# Reading a paratope against the ribonuclease P protein component, one swap at a time

The target is the ribonuclease P protein component from a Nitrospirota bacterium.

Target sequence: MTLTIPKKERIKKTYDYKRAYGEGRRYHGDYIILFALNNNLNYSRVGISVGKKIGGSVKRNRVKRLIREVVRHIWGGIGKERDLVLVVKREAVGIDLKLLWMDIEKVFKKAGLLIK

Starting antibody Fv, VH then VL: VH: DVQLQESGPSLVKPSQTLSLTCSVTGDSFGFSFVSWIRKFPGNRLEYMGYVFIRGNSGYNPSLKSRISITRDTSKNQYYLDLNSVTTEDTATYYCANSGGEYWGQGTLVTVSA VL: DIVLTQSPATLSVTPGNSVSLSCRASQSVRDHLHWYQQKSHESPRLLIKYGSERLSGIPSRFSGSGSGTDFTLSINSVETEDFGMYFCQQLHTSNETFGGGTKLEIK

Predicted structure:
């Protein structure tokens, strides 16, 4: 059912992350912070940032995988023309997938991103 | 544009396993997980647990030893199995989507000798 | 488990009057509280998400307020179709819980 997010729809360059942080609107959840910035593309892009404060590489990779899974599932219902960076908060370490999922959806709705 | 419908037996004997199916039709694109909730006589609602479309499940601790919630994504069906039932498990059983916007009509299950 | 206490258990009202229904949590649930209406022989109908966010299609006479432990559902100018049960639900924890309900009935 859910597909991998296309490579062109992933934010890879440090420049694009920095633009989102500096120019984007910030939306706080309990477990993530969303930076949303309009882009001049006819599609949205997503990046996930997991800082070293979260823990070692195993914990960071686990949280990153969980967030990718949530985003992949809802991606088809996301509004267009936005660069989106999700920054993981320390409170997300060890959190139940259900609670993380709910937090991401709530934050995306606050940002006007859920069309469906 | 989305419908959920519970199906299964309306009468189950004590000590048996209660097995119910939630069938989802229509555009379920936004479903993250499906939950099972039951309403006892006297209007008390109890959250039983959930299953993600990927298959991860979580359960109400009071039921954890005898509950299983699973799914078959090819059929868009979600299943509840509750083992070792007693008359105290008599209730109307509902399935609902993750956001709570869509609920099945509910199915009354009576546990009686 | 987080206990949600709804009061009053029963509320009798003449159509046209306004009412407030209370839901109190045994510990803070932040804003993670939803309100449902359930009429006889029907499934629960979601009215309010996250304490105050009215769903599309829900009449504006319904409103929700509160955060933390104390939440209120208000119905301005009750209409005859509003009679039935009202439940609150917390989603602060993965093991969700529901309040015992308030029955709204005609006076």
């Amino acid at each position: 059912m859910t597909l991998t997010i296309p490579k062109k729809e992933r934010i890879k360059k440090t420049y694009d992350y920095k633009r989102a942080y500096g120019e984007g609107r910030r939306y706080h959840g309990d477990y993530i912070i969303l930076f949303a910035l309009n882009n001049n593309l006819n599609y949205s892009r997503v990046g996930i940032s997991v800082g070293k404060k979260i823990g070692g590489s195993v914990k960071r990779n686990r949280v990153k995988r969980l967030i990718r899974e949530v985003v992949r599932h809802i991606w088809g219902g996301i509004g267009k023309e936005r660069d989106l960076v999700l920054v993981v908060k320390r409170e997300a370490v060890g959190i139940d997938l259900k609670l993380l999922w709910m937090d991401i959806e709530k934050v995306f709705k606050k940002a006007g991103l859920l069309i469906k | 544009d989305v419908q959920l419908q519970e199906s299964g037996p309306s009468l189950v004997k004590p000590s048996q396993t209660l097995s119910l199916t939630c069938s989802v039709t229509g555009d379920s694109f936004g479903f993250s997980f499906v939950s099972w909730i039951r309403k006892f006589p006297g209007n008390r609602l109890e959250y039983m647990g959930y299953v993600f479309i990927r298959g991860n499940s979580g359960y109400n601790p009071s039921l954890k030893s005898r509950i299983s919630i699973t799914r078959d994504t090819s059929k868009n069906q979600y299943y509840l199995d509750l083992n070792s039932v007693t008359t105290e498990d008599t209730a109307t059983y509902y399935c609902a989507n993750s956001g709570g916007e869509y609920w099945g009509q509910g199915t009354l299950v009576t546990v009686s000798a | 488990d987080i206990v949600l206490t709804q009061s009053p258990a029963t509320l009798s009202v003449t159509p046209g009057n306004s009412v407030s229904l209370s839901c109190r949590a045994s510990q803070s649930v932040r804003d993670h509280l939803h309100w449902y209406q359930q009429k006889s022989h029907e499934s629960p109908r979601l009215l309010i998400k996250y304490g105050s966010e009215r769903l599309s299609g829900i009449p504006s006479r319904f409103s929700g307020s509160g955060s933390g432990t104390d939440f209120t559902l208000s119905i301005n100018s009750v209409e005859t179709e509003d009679f039935g049960m009202y439940f609150c639900q917390q989603l602060h924890t993965s093991n969700e819980t529901f309040g015992g309900g308030t029955k709204l009935e005609i006076k």

Structures and binding changes alike were computed, by a model that judges predicted interfaces, and nothing here was measured. Residues are numbered sequentially along each chain.

## The VL rim and CDR-H1

The VL R30W/Y50D/H92Q/S94N mutation was predicted to compromise affinity for the target severely, so the starting design remained the parent. In the parent, R30 in CDR-L1 paired with target D30, Y50 in CDR-L2 lay against target K106, and S94 in CDR-L3 hydrogen-bonded to target D96 and, through its backbone, to K98. H92 only grazed L99. The variant's interface could not be modelled reliably, so its new contacts are unknown. One plausible contributor is R30W, which removed a positive charge facing an aspartate.

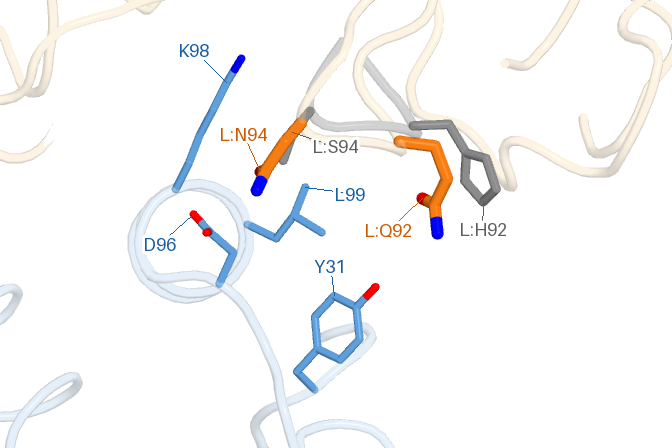
VL S94N and H92Q near target Y31, D96, K98 and L99, with the old side chains in gray, the new ones in orange and the target in blue. Throughout, dashed lines are the polar contacts of just the one model drawn; the text follows the consensus of the predictions, so the two can differ.

For the VH F29K/G30R/F31N/R54K variant, binding to the target probably persisted about unchanged, and the parent was kept. F29 in CDR-H1 had packed on target G76, and K29 merely brushed H73. R30 made only light contact with the target's last residues, L114 to K116. N31 lost the backbone hydrogen bond that F31 had made to H73. In CDR-H2, K54 kept the salt bridge R54 had formed with target E69, presumably because lysine carries the same positive charge.

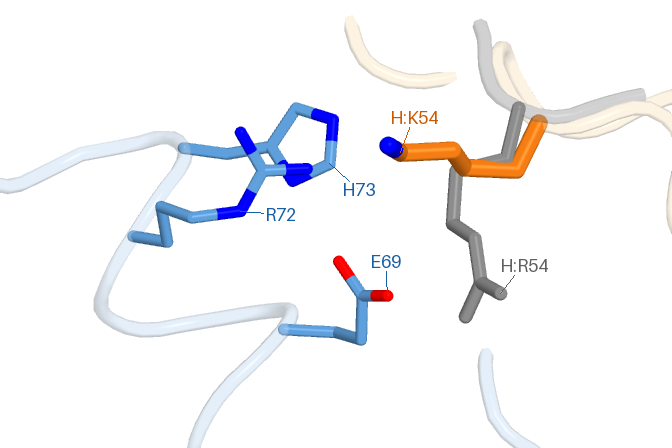
VH R54K beside target E69, R72 and H73.

Outcome of VH F29Y/R54Y with VL E53R: a predicted destabilization of the complex with the target, so the parent did not change. Y29 left G76 and only skimmed M1 and K116. Y54 gave up the salt bridge to target E69, and R53 in CDR-L2 gave up the one E53 had made with K109. VL H32 gained a hydrogen bond to target D30. The likeliest reason is charge: two salt bridges went, and R53 set a positive side chain among target lysines.

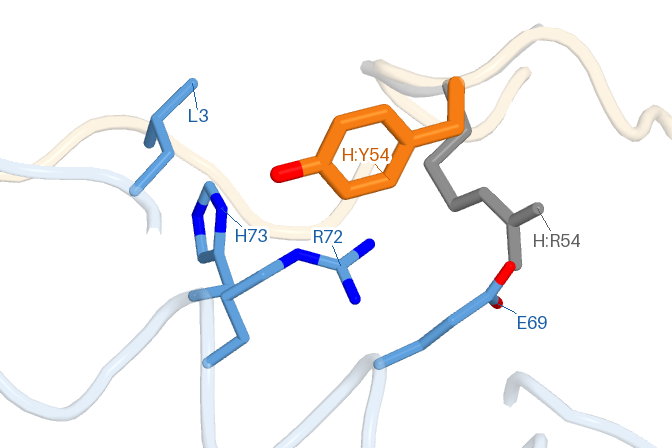
VH R54Y beside target L3, E69, R72 and H73.

After VH S32R/Y50D with VL R30Y, the binder likely bound far more loosely, and the parent stood. S32 in CDR-H1 had packed on target W101 and hydrogen-bonded to W101 and E105. Y50 in CDR-H2 had rested on K98, and VL R30 had paired with D30. No trustworthy arrangement of the variant emerged, so the replacements' contacts can't be described. Arginine is much larger than serine, and position 32 may not have had room for it.

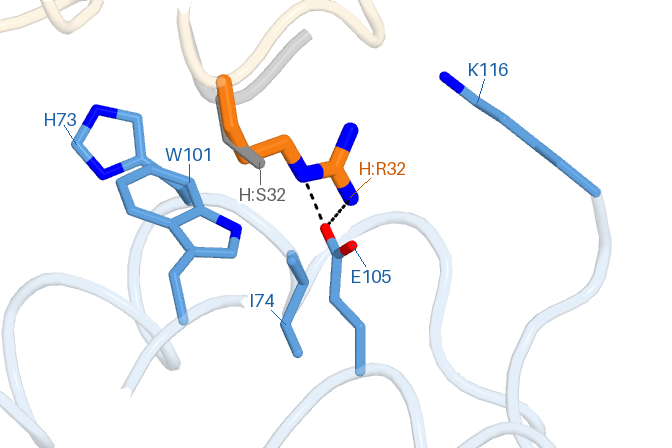
VH S32R near target H73, I74, W101, E105 and K116.

## CDR-L3, CDR-H2 and the target's W101 surface

I'd call VH S32A with VL S94L/E96S a predicted loser for binding the target, and it was not carried forward. A32 still packed on W101 but lost the serine's hydrogen bonds. L94 packed on target D96 and K98 in place of the hydrogen bonds S94 had made there. S96 lost contact altogether, where E96 had formed a salt bridge with K98. VL H32 picked up a hydrogen bond to D30. Losing the negative charge opposite K98 probably hurt, though the swaps came as a set.

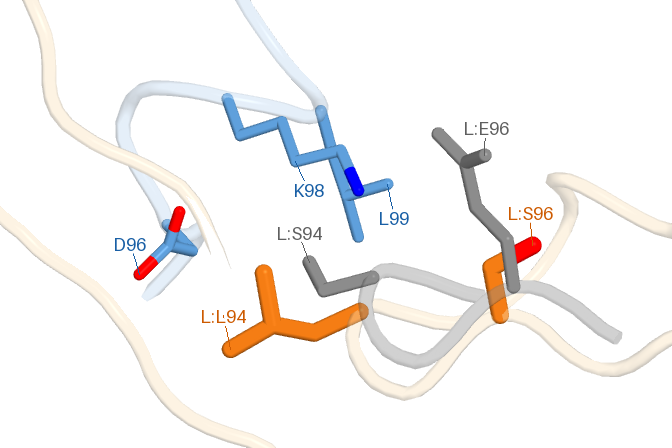
VL S94L and E96S near target D96, K98 and L99.

The VH F31K and VL R30L/Y50A mutation was predicted to compromise affinity for the target, leaving the parent in place. K31 lost the backbone hydrogen bond to target H73. L30 still lay on D30 but could not form a salt bridge with it, and A50 no longer reached K106. The neighboring VL D31 also lost its salt bridge to K106. In return, VH R54 packed on H73 and VL H32 hydrogen-bonded to D30. The weaker charge pairing along the VL edge is a reasonable explanation.

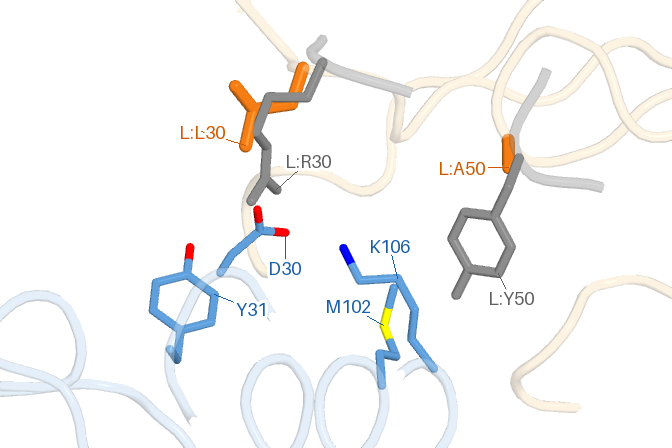
VL R30L and Y50A near target D30, Y31, M102 and K106.

For the VH I53N and VL T93W variant, binding to the target probably deteriorated, and the parent was retained. In CDR-H2, I53 had packed on target H73, whereas N53 hydrogen-bonded to it. W93 in CDR-L3 lost even the light touch T93 had on L99. Around them, VH F33 gained packing on W101 and VL H32 a hydrogen bond to D30, but VH F52 left K98, VL S94 lost its bond to D96, and VL D31 came near the like-charged D30. Asparagine's polar side chain may simply have covered less than isoleucine did.

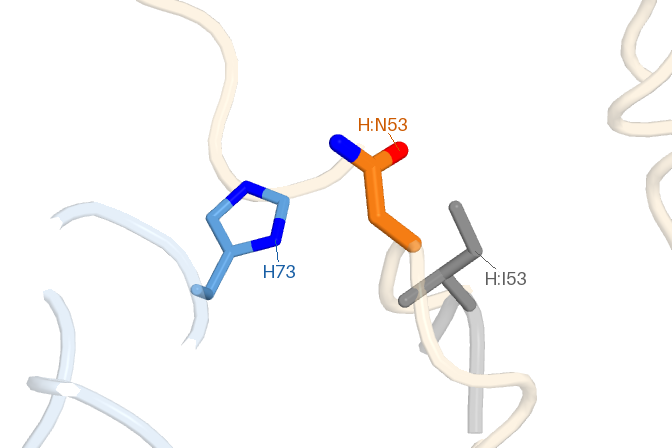
VH I53N beside target H73.

Outcome of VH S32H/Y50Q/F52R with VL L91F: a large predicted destabilization of the complex with the target, and the parent held its place. S32 had bonded to W101 and E105, Y50 had packed on K98, F52 in CDR-H2 had covered L97, K98 and W101, and VL L91 had packed on M102. The modelled complex was too uncertain to show what replaced these contacts. F52R would have brought a positive charge toward target K98, a likely source of repulsion.

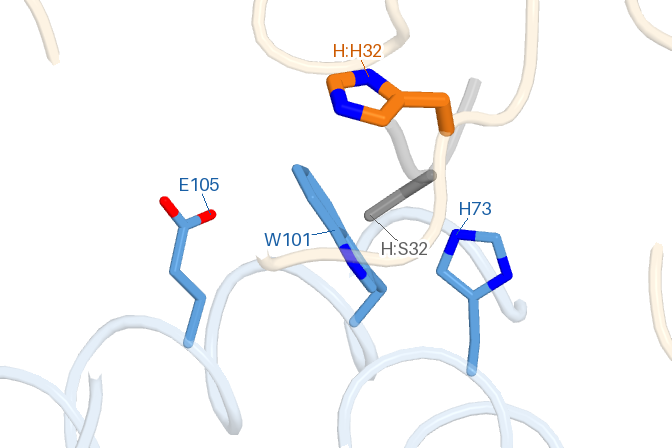
VH S32H near target H73, W101 and E105.

After VH F29L/F52W with VL L91N/T93P, the binder likely bound much more loosely, so the parent carried on. The parent's F29 packed on G76, its F52 on L97, K98 and W101, and its VL L91 on M102, while T93 hardly met L99. The variant's pose was not dependable, so nothing can be said of the new contacts. L91N may have contributed by putting a polar side chain where a greasy one had met a methionine.

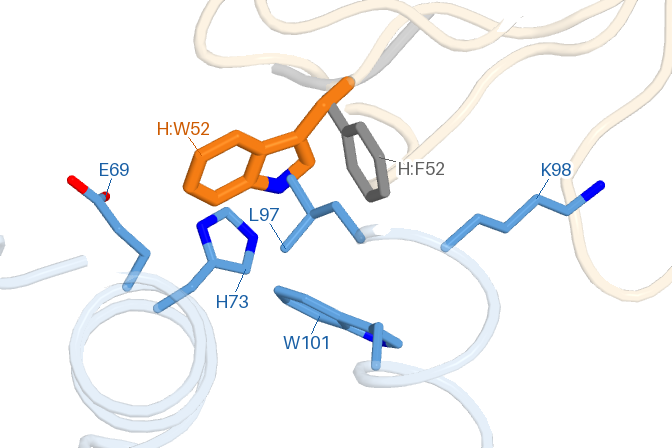
VH F52W near target E69, H73, L97, K98 and W101.

## CDR-H1 and the residues facing K98

I'd call VH F29Y/S32P with VL S94A a predicted winner for binding the target, and all three swaps passed into a new parent. The side chain of Y29 hydrogen-bonded to the backbone of target G76 and G77. P32 kept the packing on W101 without the serine's hydrogen bonds, and A94 kept its backbone hydrogen bond to K98 while packing on D96. VH F33 gained W101 and VH Y50 gained D96, although F31 lost its backbone bond to H73 and F52 its packing on K98. The tyrosine's hydroxyl, absent from phenylalanine, may have helped, but no variant isolated it.

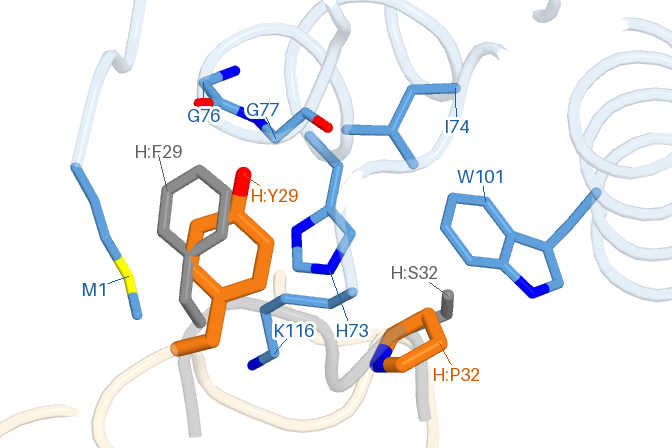
VH F29Y and S32P near target M1, H73, I74, G76, G77, W101 and K116.

The VH F33V/Y50I and VL D31N/T93D mutation was predicted to compromise affinity for the target heavily, and the parent was unchanged. There, F33 packed on K98 and W101, Y50 packed on D96 and K98 and hydrogen-bonded to D96, and VL D31 formed a salt bridge with K106. T93 had little contact to lose. The variant gave no firm interface to inspect. Isoleucine cannot replace the tyrosine's hydrogen bond to D96, which is one possible reason among several.

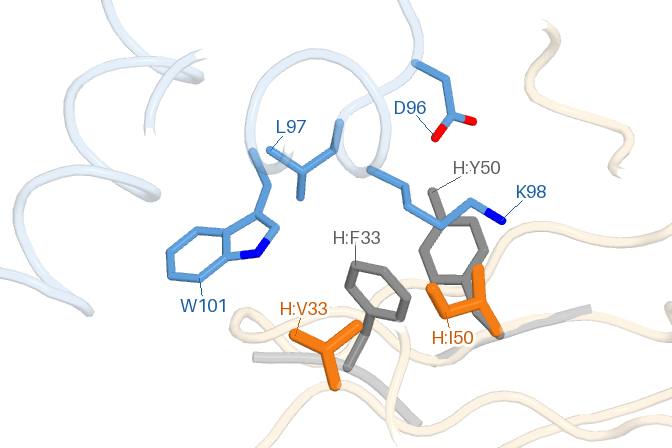
VH F33V and Y50I, laid onto the earlier design's pose, near target D96, L97, K98 and W101.

For the VH Y29V/F33Y/Y50H and VL Y50I variant, binding to the target probably deteriorated sharply, and the parent stayed. The swaps touched Y29 at G76 and G77, F33 at K98 and W101, VH Y50 at D96 and K98, and VL Y50 at K106. The model could not place the altered binder with any certainty. F33Y even kept an aromatic ring, so the contacts don't reveal which swap did the damage.

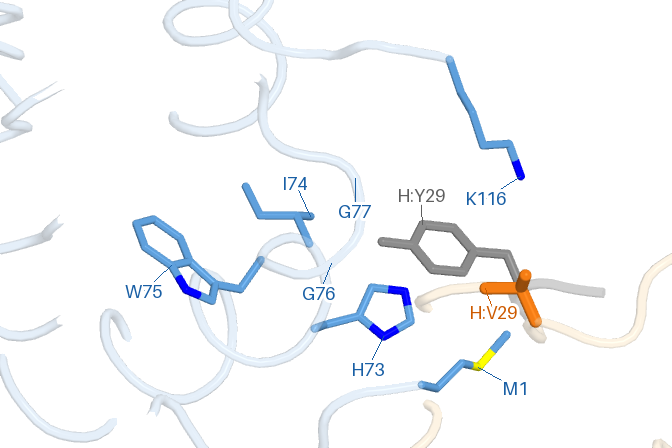
VH Y29V, laid onto the earlier design's pose, near target M1, H73, I74, W75, G76, G77 and K116.

## CDR-H2 across target L66, E69 and L97

Outcome of VH N56R/S57T: a predicted stabilization of the complex with the target, and both swaps were carried into a new parent. N56 in CDR-H2 had packed on L97 alone. R56 packed on L66 and L97 and formed a salt bridge with E69, despite lying near the like-charged R65. T57, like S57, had no steady contact. VH R54 gave up its own salt bridge to E69. Arginine's length and charge plausibly explain the added contacts.

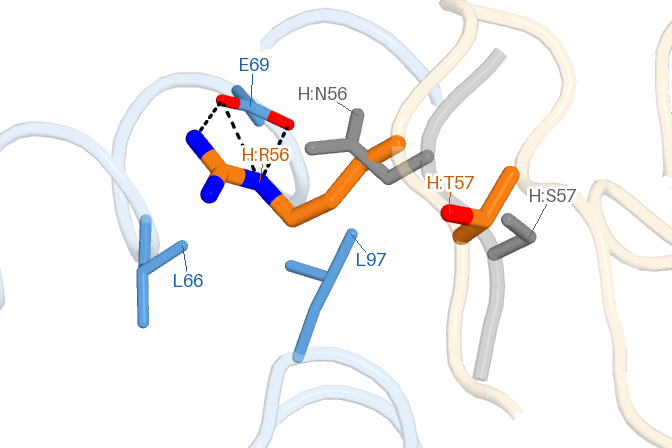
VH N56R and S57T near target L66, E69 and L97.

After VH G30L/F33W/R54P with VL Y50L, the binder likely bound far more loosely, and the parent was not replaced. L30 found no steady contact, as was true of G30. W33 packed on K98, W101 and M102, trading away L97. P54 hardly met E69, where R54 had lain against R72. VL L50 lost M102 and K106. Elsewhere F52 gained W101 and VL H32 a hydrogen bond to D30, while VH Y50 left D96 and R56 left L66. Losing the aromatic ring at VL 50 may be part of the cause.

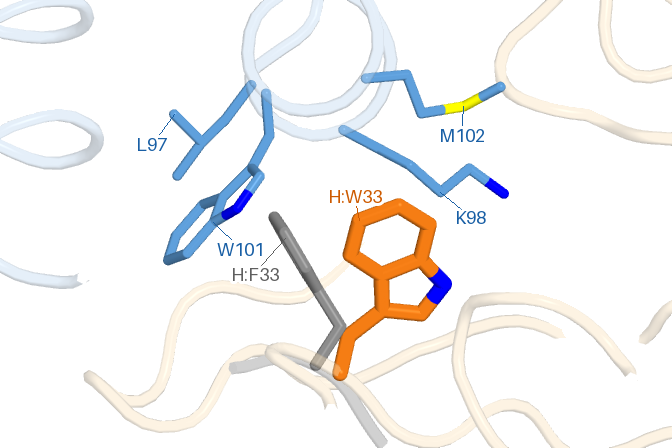
VH F33W near target L97, K98, W101 and M102.

I'd call VH Y29R/R56I about neutral for binding the target, by prediction, and the parent remained. Y29 had by now exchanged its glycine contacts for a backbone hydrogen bond to H73, and R29 lost that. I56 kept L97 but gave up L66 and the salt bridge to E69. At the same time R54 regained its salt bridge with E69, so one arginine may have stood in for the other.

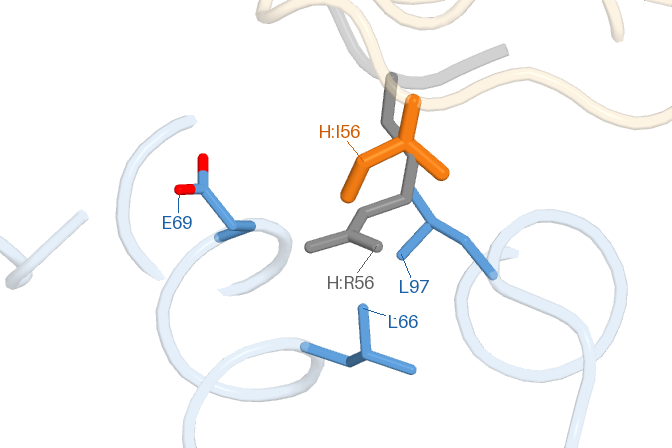
VH R56I near target L66, E69 and L97.

The VH Y29H/F52I mutation was predicted to compromise affinity for the target, so the parent was left as it was. H29 lost the backbone hydrogen bond to H73. I52 kept L97 and gained W101 but left E69, which R54 then packed against. F33 lost L97, and VL Y50 lost M102. The contacts don't settle the cause: Y29R had lost the same bond to H73 in a variant that came out level.

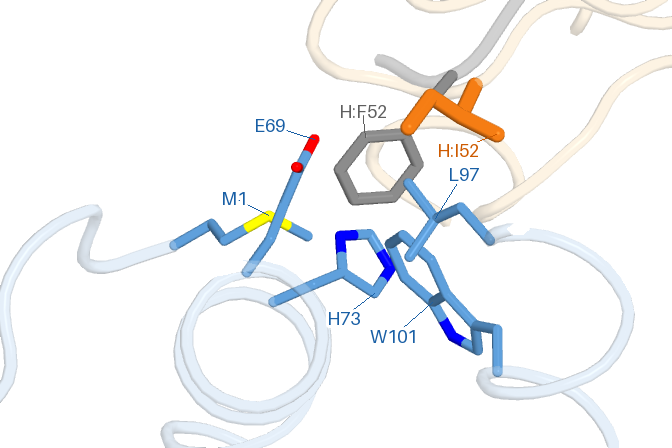
VH F52I near target M1, E69, H73, L97 and W101.

For the VH Y29W/G30S/P32S and VL E96R variant, binding to the target probably deteriorated greatly, and the parent endured. Y29 had its backbone bond to H73, P32 packed on H73 and W101, and VL E96 held its salt bridge with K98, while G30 had no steady contact. The predicted complex was too unsure to read. E96R would have turned an attraction to K98 into a repulsion, a likely contributor.

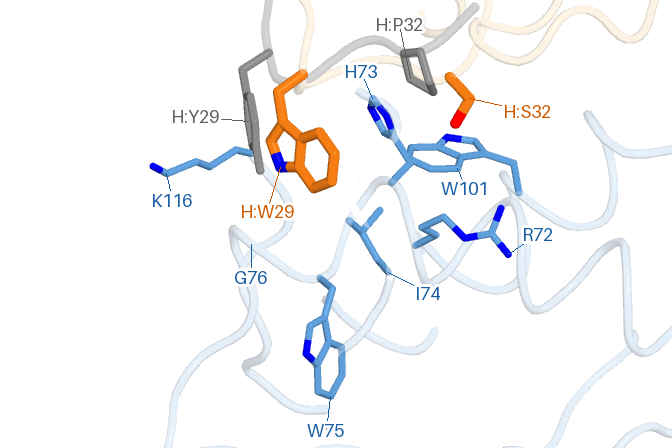
VH Y29W and P32S, laid onto the earlier design's pose, near target R72, H73, I74, W75, G76, W101 and K116.

Outcome of VH F52S/I53Y/S98H/G99T: a predicted stabilization of the complex with the target, and the four swaps became part of the parent. S52 hydrogen-bonded to E69, where F52 had packed on E69 and L97. Y53 packed on M1, E69, H73 and W101, and its side chain hydrogen-bonded to the backbone of E69, whereas I53 had met only H73. In CDR-H3, H98 gained a hydrogen bond to E105, and T99 touched nothing steadily. Y29 now packed on L3 and H73, and G30 took up a backbone bond to H73, while F33 left L97. The larger, aromatic Y53 probably helped, though no variant tested it alone.

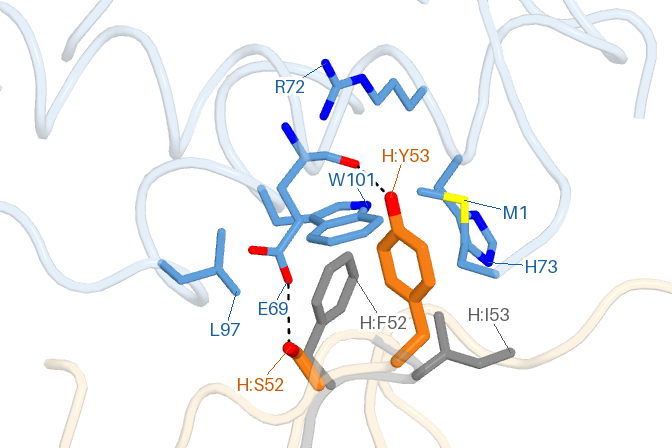
VH I53Y and F52S near target M1, E69, R72, H73, L97 and W101.

That last variant was the best design overall, predicted to bind far better than the start. It carries VH F29Y, S32P, F52S, I53Y, N56R, S57T, S98H and G99T, and VL S94A.

Final design, VH then VL: VH: DVQLQESGPSLVKPSQTLSLTCSVTGDSYGFPFVSWIRKFPGNRLEYMGYVSYRGRTGYNPSLKSRISITRDTSKNQYYLDLNSVTTEDTATYYCANHTGEYWGQGTLVTVSA VL: DIVLTQSPATLSVTPGNSVSLSCRASQSVRDHLHWYQQKSHESPRLLIKYGSERLSGIPSRFSGSGSGTDFTLSINSVETEDFGMYFCQQLHTANETFGGGTKLEIK

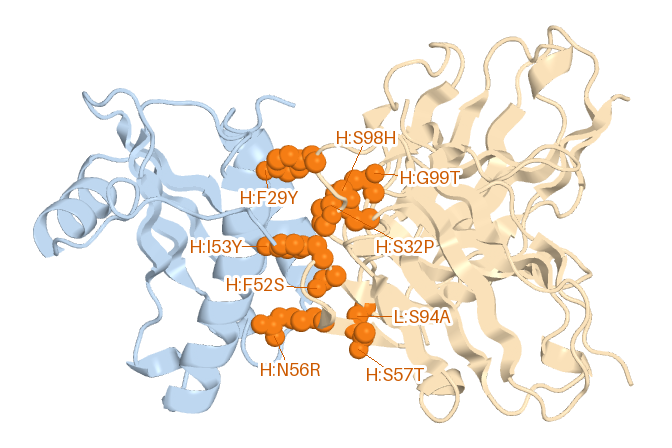
The whole final complex, with the target in pale blue, the binder in pale orange and the side chains that differ from the start as orange spheres.

## What this target wants from a binder

The predictions favor a VL edge whose charges oppose the target's: R30 toward D30, D31 toward K106, E53 toward K109 and E96 toward K98. Every variant that changed one of these fell behind, though always alongside other swaps. VL Y50, which lies on M102 and K106, is best left aromatic on this evidence, since aspartate, alanine, isoleucine and leucine all appeared in losing sets. At VL 94, a small alanine that keeps the backbone bond to K98 was compatible with a gain.

In VH, F33 and Y50 face K98, with W101 and D96 alongside, and every set that altered either one lost badly. Position 32 seems to suit a compact residue against W101, with proline in the best design. Position 29 looks more forgiving: tyrosine is in the final design, but lysine and arginine each appeared in variants that came out level.

CDR-H2 is where the target's E69 can be engaged. The predictions favor a positive charge at 54 or 56, and the two can apparently cover for each other. They also favor serine at 52 with a broad aromatic at 53, a pairing tested only together with changes in CDR-H3, where H98 reaches E105.

What to avoid, on the same evidence, is positive charge aimed at K98 or K109, polar or shrunken replacements for the buried aromatics, and bulk at VH 32. Because swaps nearly always came in groups, these are leanings to test one at a time, not rules.